# Substitutions in a minibinder against a BlaI/MecI/CopY family regulator

The target is a bacterial BlaI/MecI/CopY family transcriptional regulator.

Target sequence: MDKNVPELSKSEYDILRILWKQGELTVREVHDSLKGTRKWAYSTTKTMMDRMARKKYLERRPFHRIYLYKPLISKPQGIMKWVEFFADRVLEMDISSTVALFGKTDSLNSEEIEELIRLLETSGNNKDK

Starting binder sequence: SKIKELIALIIYLAKRLPKYAKQTPEELPELKEAKKEVKKEGKETGDKEEYEEKMMDVEMQLDNVEYFGPKASNLVILMIIALIKELIEEIKN

Modelled complex:
């Protein structure tokens, strides 16, 4: 069986959501934004963000004596990776039907649905799937 | 026809609800074993920082396990409800 967990963990997704909303941030800024919903040590957040940079989910660039991080995965791309996992591993359905199902519920907003449809059309054109 | 497609999809999902509710990923035993090994290694070395980092790795992968089972079945139920509502609207038209 060649099924995998999603490329994005829930924790990675939470960090990306902060960066998608606020743009390029330091580890401290992300950590402070997470304190309302998670009780992580600063070192935990730093380790996760550095690992995400190694995975090419984030771009880490030096700025003086600190690092700034920005997302390399767009919001629609991140949601697409989760939807691909859910369609294949959980529902055992094709991705297009699954996106249509999410469009019929309140699980995703209309903007997210539109972006997913665009990504599916681009992937089909590029024969990415 | 759209009505036939809706009915087929509702039936497909409804028949699979028991599977979705009980489904677990095949990698879960490996993750549980990895968690035990991280705990054992932490006791042997006493390195709290390394233990916390490695435990975070395992917990991150365990995050994704929650997409299976009750959470998945609840989402599918919502999808079925939405499909039934759409079917009713199609029958009215």
């Amino acid at each position: 069986m060649d099924k995998n967990v999603p490329e994005l963990s829930k924790s990675e997704y939470d960090i990306l959501r902060i960066l998608w909303k606020q743009g390029e941030l330091t580890v401290r800024e992300v950590h402070d934004s997470l304190k309302g919903t998670r009780k992580w040590a600063y070192s935990t957040t730093k380790t996760m963000m550095d690992r995400m940079a190694r995975k090419k989910y984030l771009e880490r660039r030096p700025f003086h004596r600190i690092y700034l991080y920005k997302p390399l995965i767009s919001k629609p791309q991140g949601i697409m990776k989760w939807v691909e996992f859910f369609a294949d591993r959980v529902l055992e359905m094709d991705i297009s039907s699954t996106v249509a199902l999410f469009g019929k519920t309140d699980s995703l907003n209309s903007e997210e649905i539109e972006e997913l449809i665009r990504l599916l059309e681009t992937s089909g054109n590029n024969k990415d799937k | 026809s759209k009505i036939k497609e809706l009915i087929a999809l509702i039936i497909y999902l409804a028949k699979r609800l028991p599977k979705y509710a009980k489904q677990t990923p095949e990698e879960l035993p490996e993750l549980k074993e990895a968690k035990k090994e991280v705990k054992k290694e932490g006791k042997e070395t006493g390195d709290k920082e390394e233990y916390e980092e490695k435990m975070m790795d395992v917990e991150m992968q365990l995050d994704n396990v929650e997409y299976f089972g009750p959470k998945a079945s609840n989402l599918v139920i919502l999808m079925i409800i939405a499909l039934i509502k759409e079917l009713i609207e199609e029958i009215k038209n």

All structures and binding effects here are computed rather than measured, and may be mistaken.

Mutant 1. The Y12K, Y20F, E66K variant is predicted to bind the target far worse. In the starting template, binder Y12 and Y20 hydrogen-bond to the target backbone at E92 and L91, respectively, and binder E66 rests against target K10. The mutant has no reliable pose. Losing the tyrosine hydroxyls, or placing one lysine beside another, could be responsible.

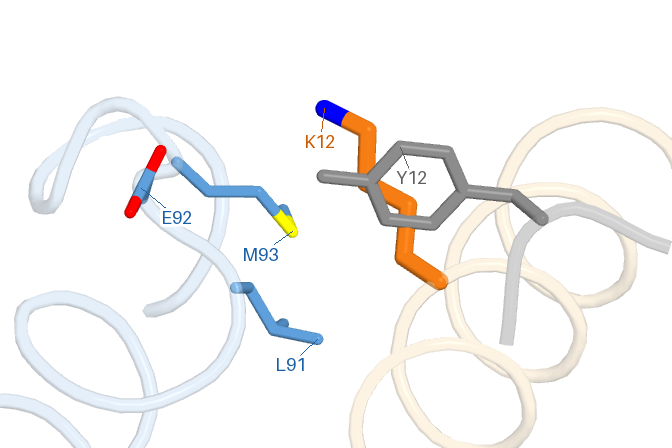
Y12K, with the old side chain gray, the new one orange, and target L91, E92 and M93 blue. Here and below, any dashes link polar atoms that lie close in one sampled model; the text counts only contacts that most of the models share.

Mutant 2. Next come L13F, P25V and N64E, and predicted affinity worsens sharply. In the template, binder L13 meets target L101, P25 grazes target R89, and N64 fits against target V5, P6 and S9. Larger side chains at 13 and 64 may crowd these sites, but the modelled complex is too uncertain to tell.

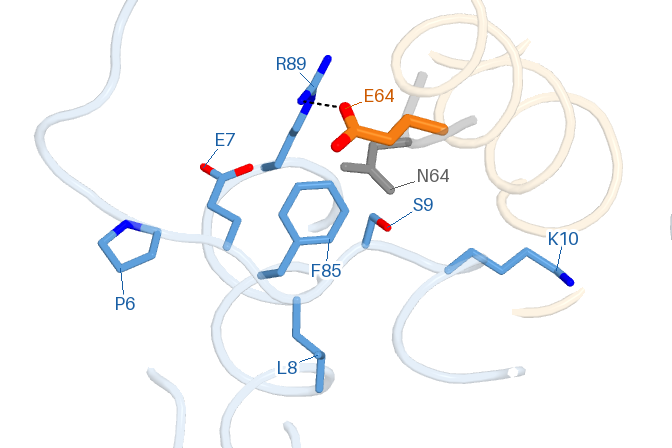
N64E with target P6, E7, L8, S9, K10, F85 and R89.

Mutant 3. For M56L, K71L and V76I, the prediction is better binding. All lie in the binder's second helix. L71 reaches target W82, where lysine made no lasting contact, and I76 settles against target L91, which valine only brushed. L56 keeps target T47, M48 and R51 but loses T44. Binder R16 gains contacts with target V90 and L91, while binder K19 and Y20 lose their hold on that stretch. Extra hydrophobic burial plausibly helps, though no single substitution can be credited. This mutant becomes the template.

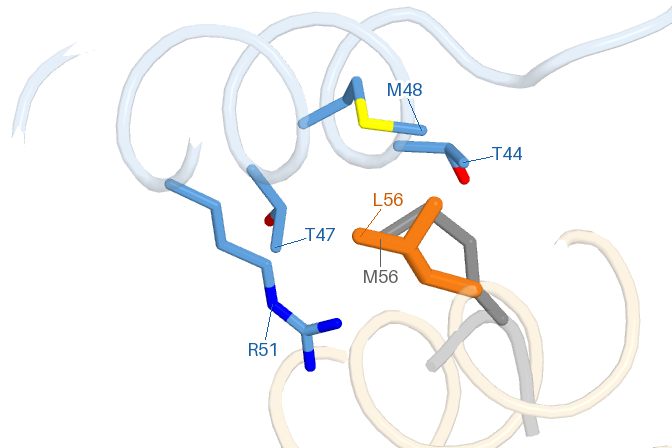
M56L with target T44, T47, M48 and R51.

Mutant 4. Modelling suggests that with L75F the binder roughly retains its affinity. Leucine already contacts target W82, F86 and F102. The ring adds target S107, but binder I76 loses target L91, so the changes may cancel. The template keeps L75.

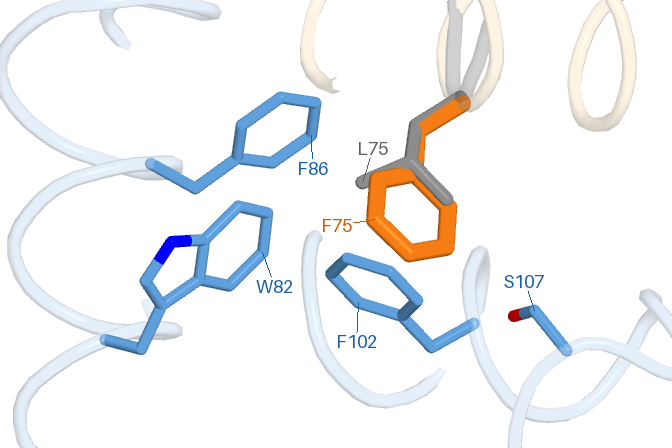
L75F with target W82, F86, F102 and S107.

Mutant 5. In terms of predicted binding, L9Y, D57I and N64K are a large step backward from the template. Binder L9 and N64 make only glancing contacts beforehand, whereas D57 forms a salt bridge with target R51. No dependable pose emerges. Isoleucine cannot keep that bridge, and lysine at 64 may be repelled by target K10.

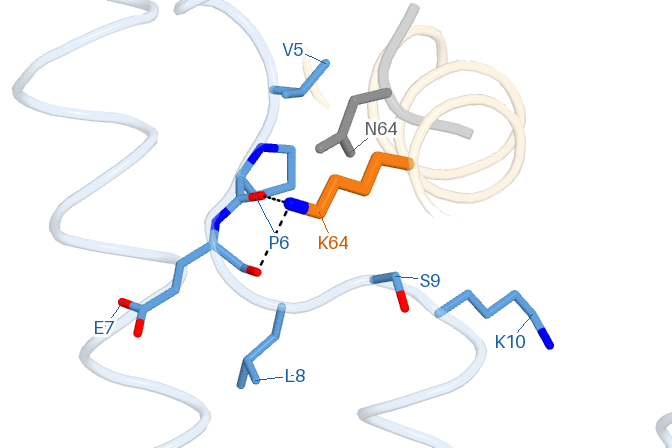
N64K with the target segment from V5 to K10.

Mutant 6. Under Y12F and L56M, computed affinity moves downward. Binder F12 still touches target M93 but loses the hydrogen bonds to the target backbone at L91 and E92. Binder M56 keeps target T47 and M48 and lets go of R51. The missing hydroxyl is a likely cost, although it is not tested alone.

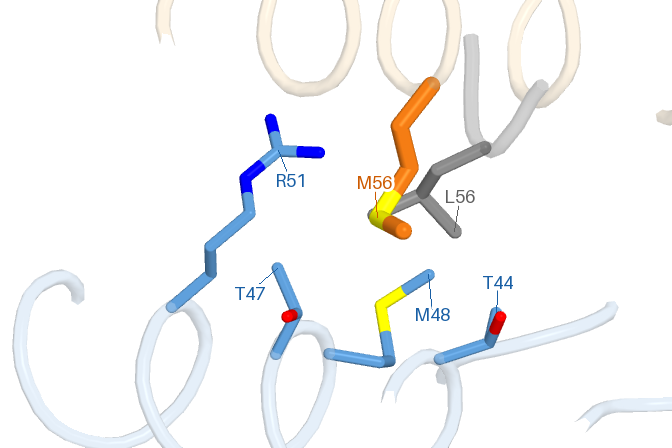
L56M with target T44, T47, M48 and R51.

Mutant 7. The D63E, N64D variant is expected to bind the target better. Binder E63 keeps its contact with target K10 and its salt bridge to R38, and adds a hydrogen bond to S11. Binder D64 sits against target V5 and S9 and hydrogen-bonds to the K10 backbone, where asparagine had been only loosely engaged. A longer acid beside a short one seems to suit this polar, positively charged site. Both substitutions enter the template.

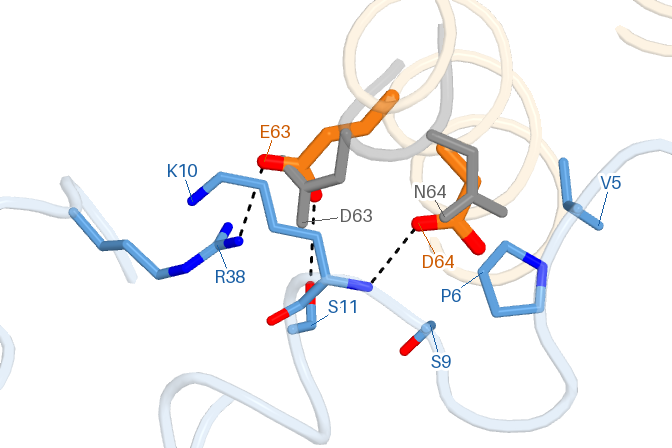
N64D and D63E with target V5, P6, S9, K10, S11 and R38.

Mutant 8. With E27D and Y67N, predicted affinity worsens. The shorter D27 on the binder's first helix no longer reaches target N4. Binder Y67 lies against target K10, whereas N67 only skims K10 and R38. Losing an aromatic surface against the lysine's hydrocarbon stem may matter, but the two effects cannot be separated here.

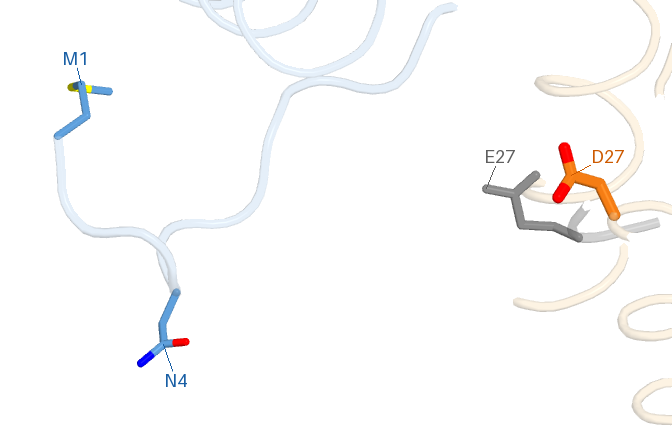
E27D with target M1 and N4.

Mutant 9. For E27Y, L56Q and F68L, the prediction is weaker binding. Binder Y27 touches target N4 and V5 without the former hydrogen bond. Q56 hydrogen-bonds to target T44 but gives up M48, and L68 leaves target P6 and W82 for F85. Binder E53 also loses its salt bridge to target R51. Poorer nonpolar packing at 56 and 68 is one possible explanation.

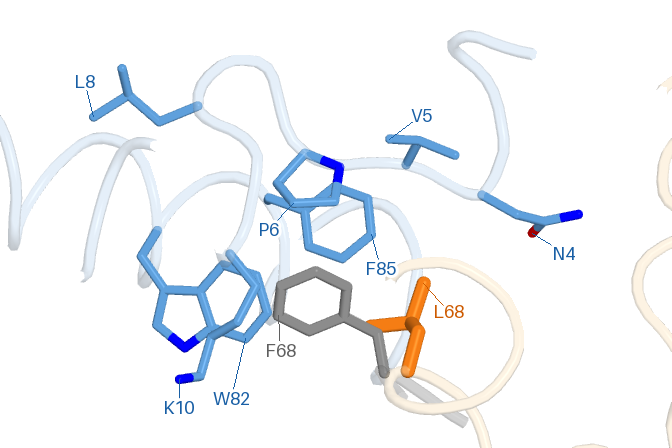
F68L with target residues including P6, K10, W82 and F85.

Mutant 10. Modelling suggests that with E63M and F68M the binder loses affinity. Binder M63 touches target W40, abandoning K10, the hydrogen bond to S11 and the salt bridge to R38. M68 keeps target W82 but trades P6 for F85, and binder E53 again releases target R51. The new nonpolar contacts apparently do not repay these losses.

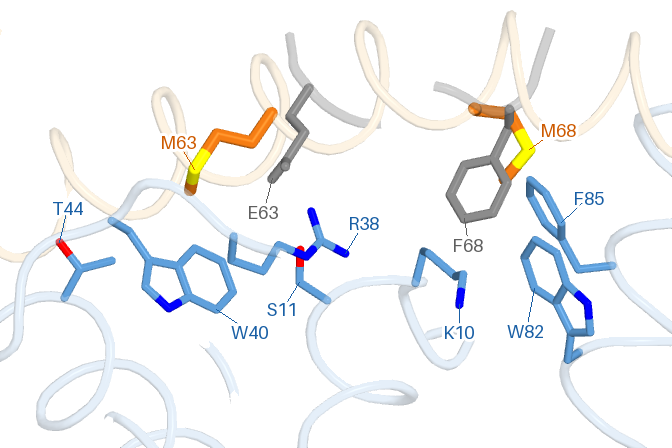
F68M and E63M with target residues including K10, S11, R38, W40, W82 and F85.

Mutant 11. In terms of predicted binding, L75F on the current template is neither a gain nor a loss. Either side chain contacts target W82, F86 and F102, which suggests that this aromatic patch accepts both. Binder F68 picks up target V5, S9 and K10 without evident benefit. The template is unchanged.

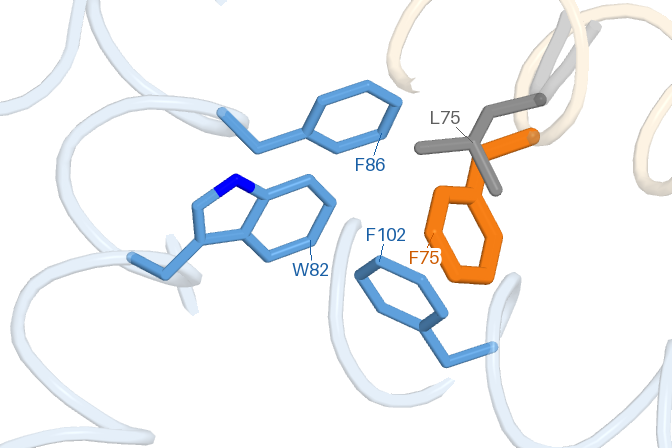
L75F with target W82, F86 and F102, the old binder superimposed on the new pose.

Mutant 12. Under Y67D and A82D, computed affinity falls steeply. In the template, binder Y67 lies against target K10 and A82 against target K104. Acids might look like natural partners for these lysines, yet the mutant cannot be placed with confidence. Perhaps these positions need to cover the lysines' nonpolar stems, a job aspartate does poorly.

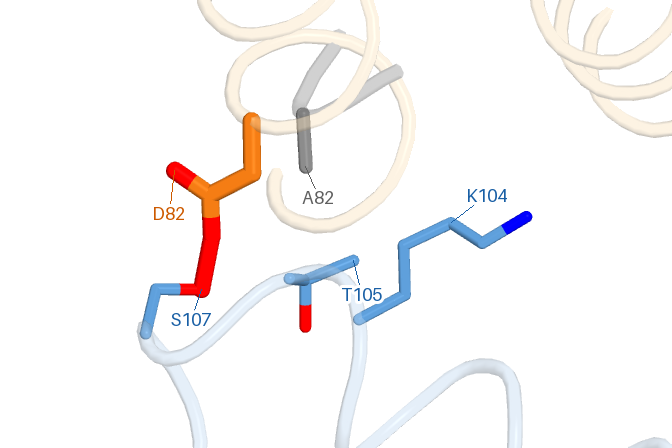
A82D with target K104, T105 and S107.

Mutant 13. The Y12L, E53Y, L78A variant is predicted to bind the target worse. Binder L12 keeps target M93 but, like phenylalanine earlier, loses the backbone hydrogen bonds. Y53 merely leans on target R51, where glutamate formed a salt bridge, and A78 scarcely reaches target T105, which leucine contacted. Any of these losses could contribute.

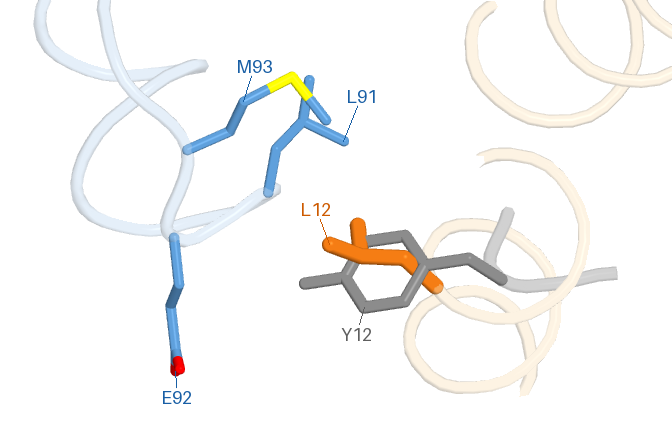
Y12L with target L91, E92 and M93.

Mutant 14. Next is E27A alone, and predicted affinity improves. Alanine gives up the glutamate's hydrogen bond and packing with target N4, so local contacts do not explain the gain. Elsewhere, binder F68 gains target S9 and K10 and I76 gains target V90, while binder L78 and M79 lose target T105 and L91, respectively. The binder may be settling into a better fit. A27 joins the template.

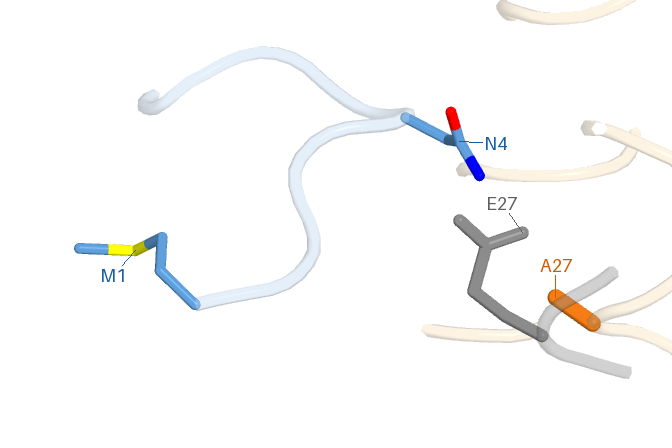
E27A with target M1 and N4.

Mutant 15. For P18V, Q23E and L75F, the prediction is tighter binding. Binder position 18 makes no stable contact before or after, and position 23 still only grazes target N4. F75 adds target S107 to W82, F86 and F102, but it did so in mutant 4 without benefit. The contacts therefore leave the gain unexplained. All three substitutions are carried forward.

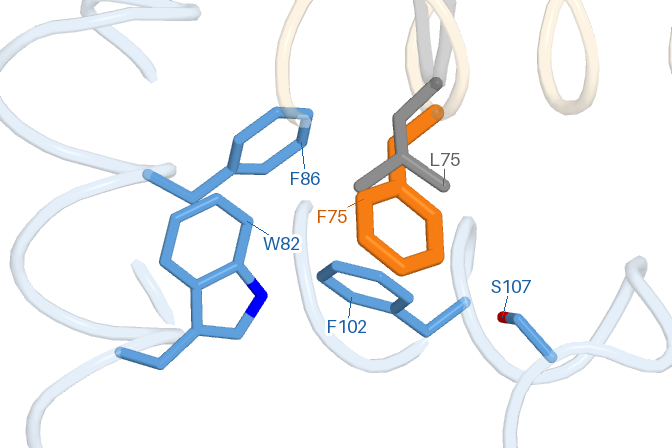
L75F with target W82, F86, F102 and S107.

Mutant 16. Modelling suggests that with M60E, A72S and F75L the binder loses a great deal of affinity. Binder E60 gains hydrogen bonds to target S9 and S11 but remains against M48, and S72 remains against target F86 and V90. L75 holds only target F86, and binder I76 loses target V90. Since leucine served at 75 earlier, burying polar groups at 60 and 72 is the likelier problem, though neither is tested alone.

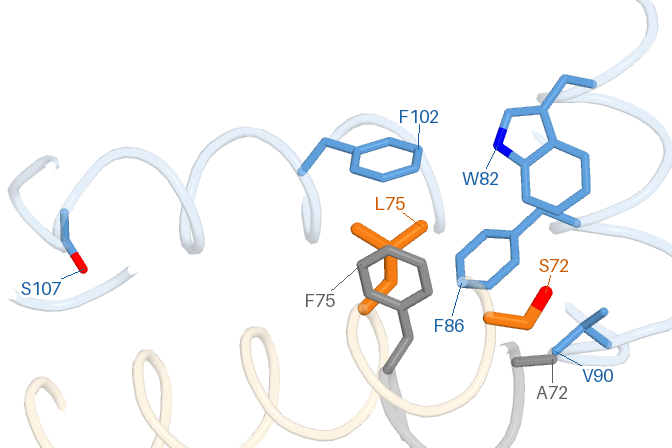
F75L and A72S with target W82, F86, V90, F102 and S107.

Mutant 17. In terms of predicted binding, M60I with S73M is about level with the template. Binder I60 contacts target M48 as methionine does, and position 73 makes no lasting contact with either side chain. Position 60 seems to tolerate a hydrophobic exchange. Neither substitution is kept.

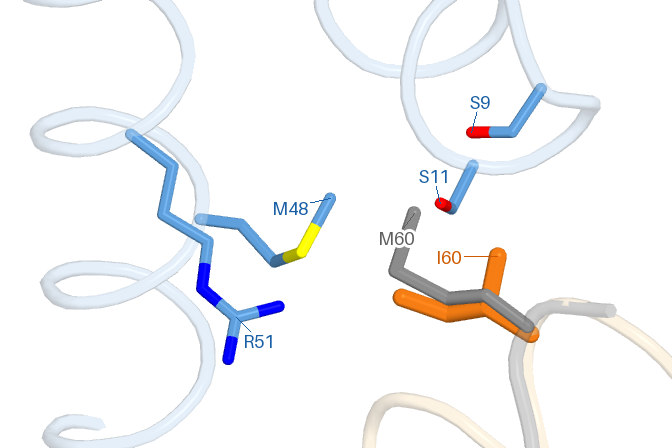
M60I with target S9, S11, M48 and R51.

The best design is mutant 15, which has a confidently modelled interface and is predicted to bind far better than the start. It carries P18V, Q23E, E27A, M56L, D63E, N64D, K71L, L75F and V76I.

Final binder sequence: SKIKELIALIIYLAKRLVKYAKETPEALPELKEAKKEVKKEGKETGDKEEYEEKMLDVEMQLEDVEYFGPLASNFIILMIIALIKELIEEIKN

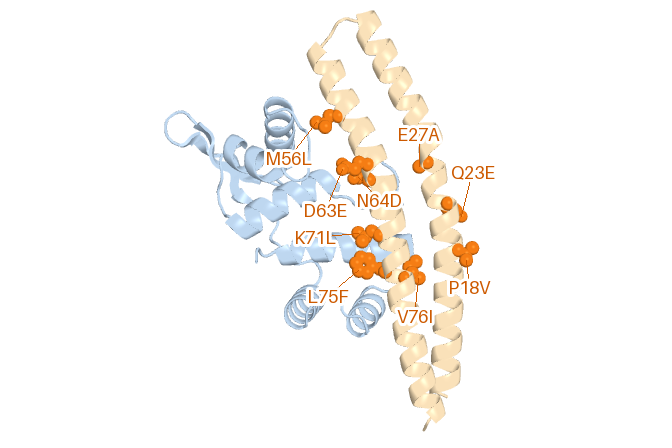
The final complex, with the target pale blue, the binder pale orange, and side chains that differ from the start as orange spheres.

The predictions favor a hydrophobic face on the binder's second helix. L71, A72, F75, I76, M79 and L83 together cover target W82, F86, V90, L91, L101 and F102, and leucine is also tolerated at 75. Nearby, the preferred designs have aromatic rings at 67 and 68 against target K10, with leucine at 56 and methionine or isoleucine at 60 against target M48.

Around this core, the predictions favor well-placed polar groups. Binder Y12 and R16 hydrogen-bond to the target backbone between R89 and E92, and D64 to the backbone of target K10. Binder D57, E63 and E86 pair with target R51, R38 and K104, respectively. At binder position 27, alanine is preferred to glutamate despite the lost hydrogen bond.

The changes to avoid are removing the Y12 hydroxyl, neutralizing the acids at 57 or 63, lengthening the side chain at 64, and putting small polar or acidic groups at packing positions 60, 67, 72 and 82. These cautions come from combined substitutions, so each remains an inference.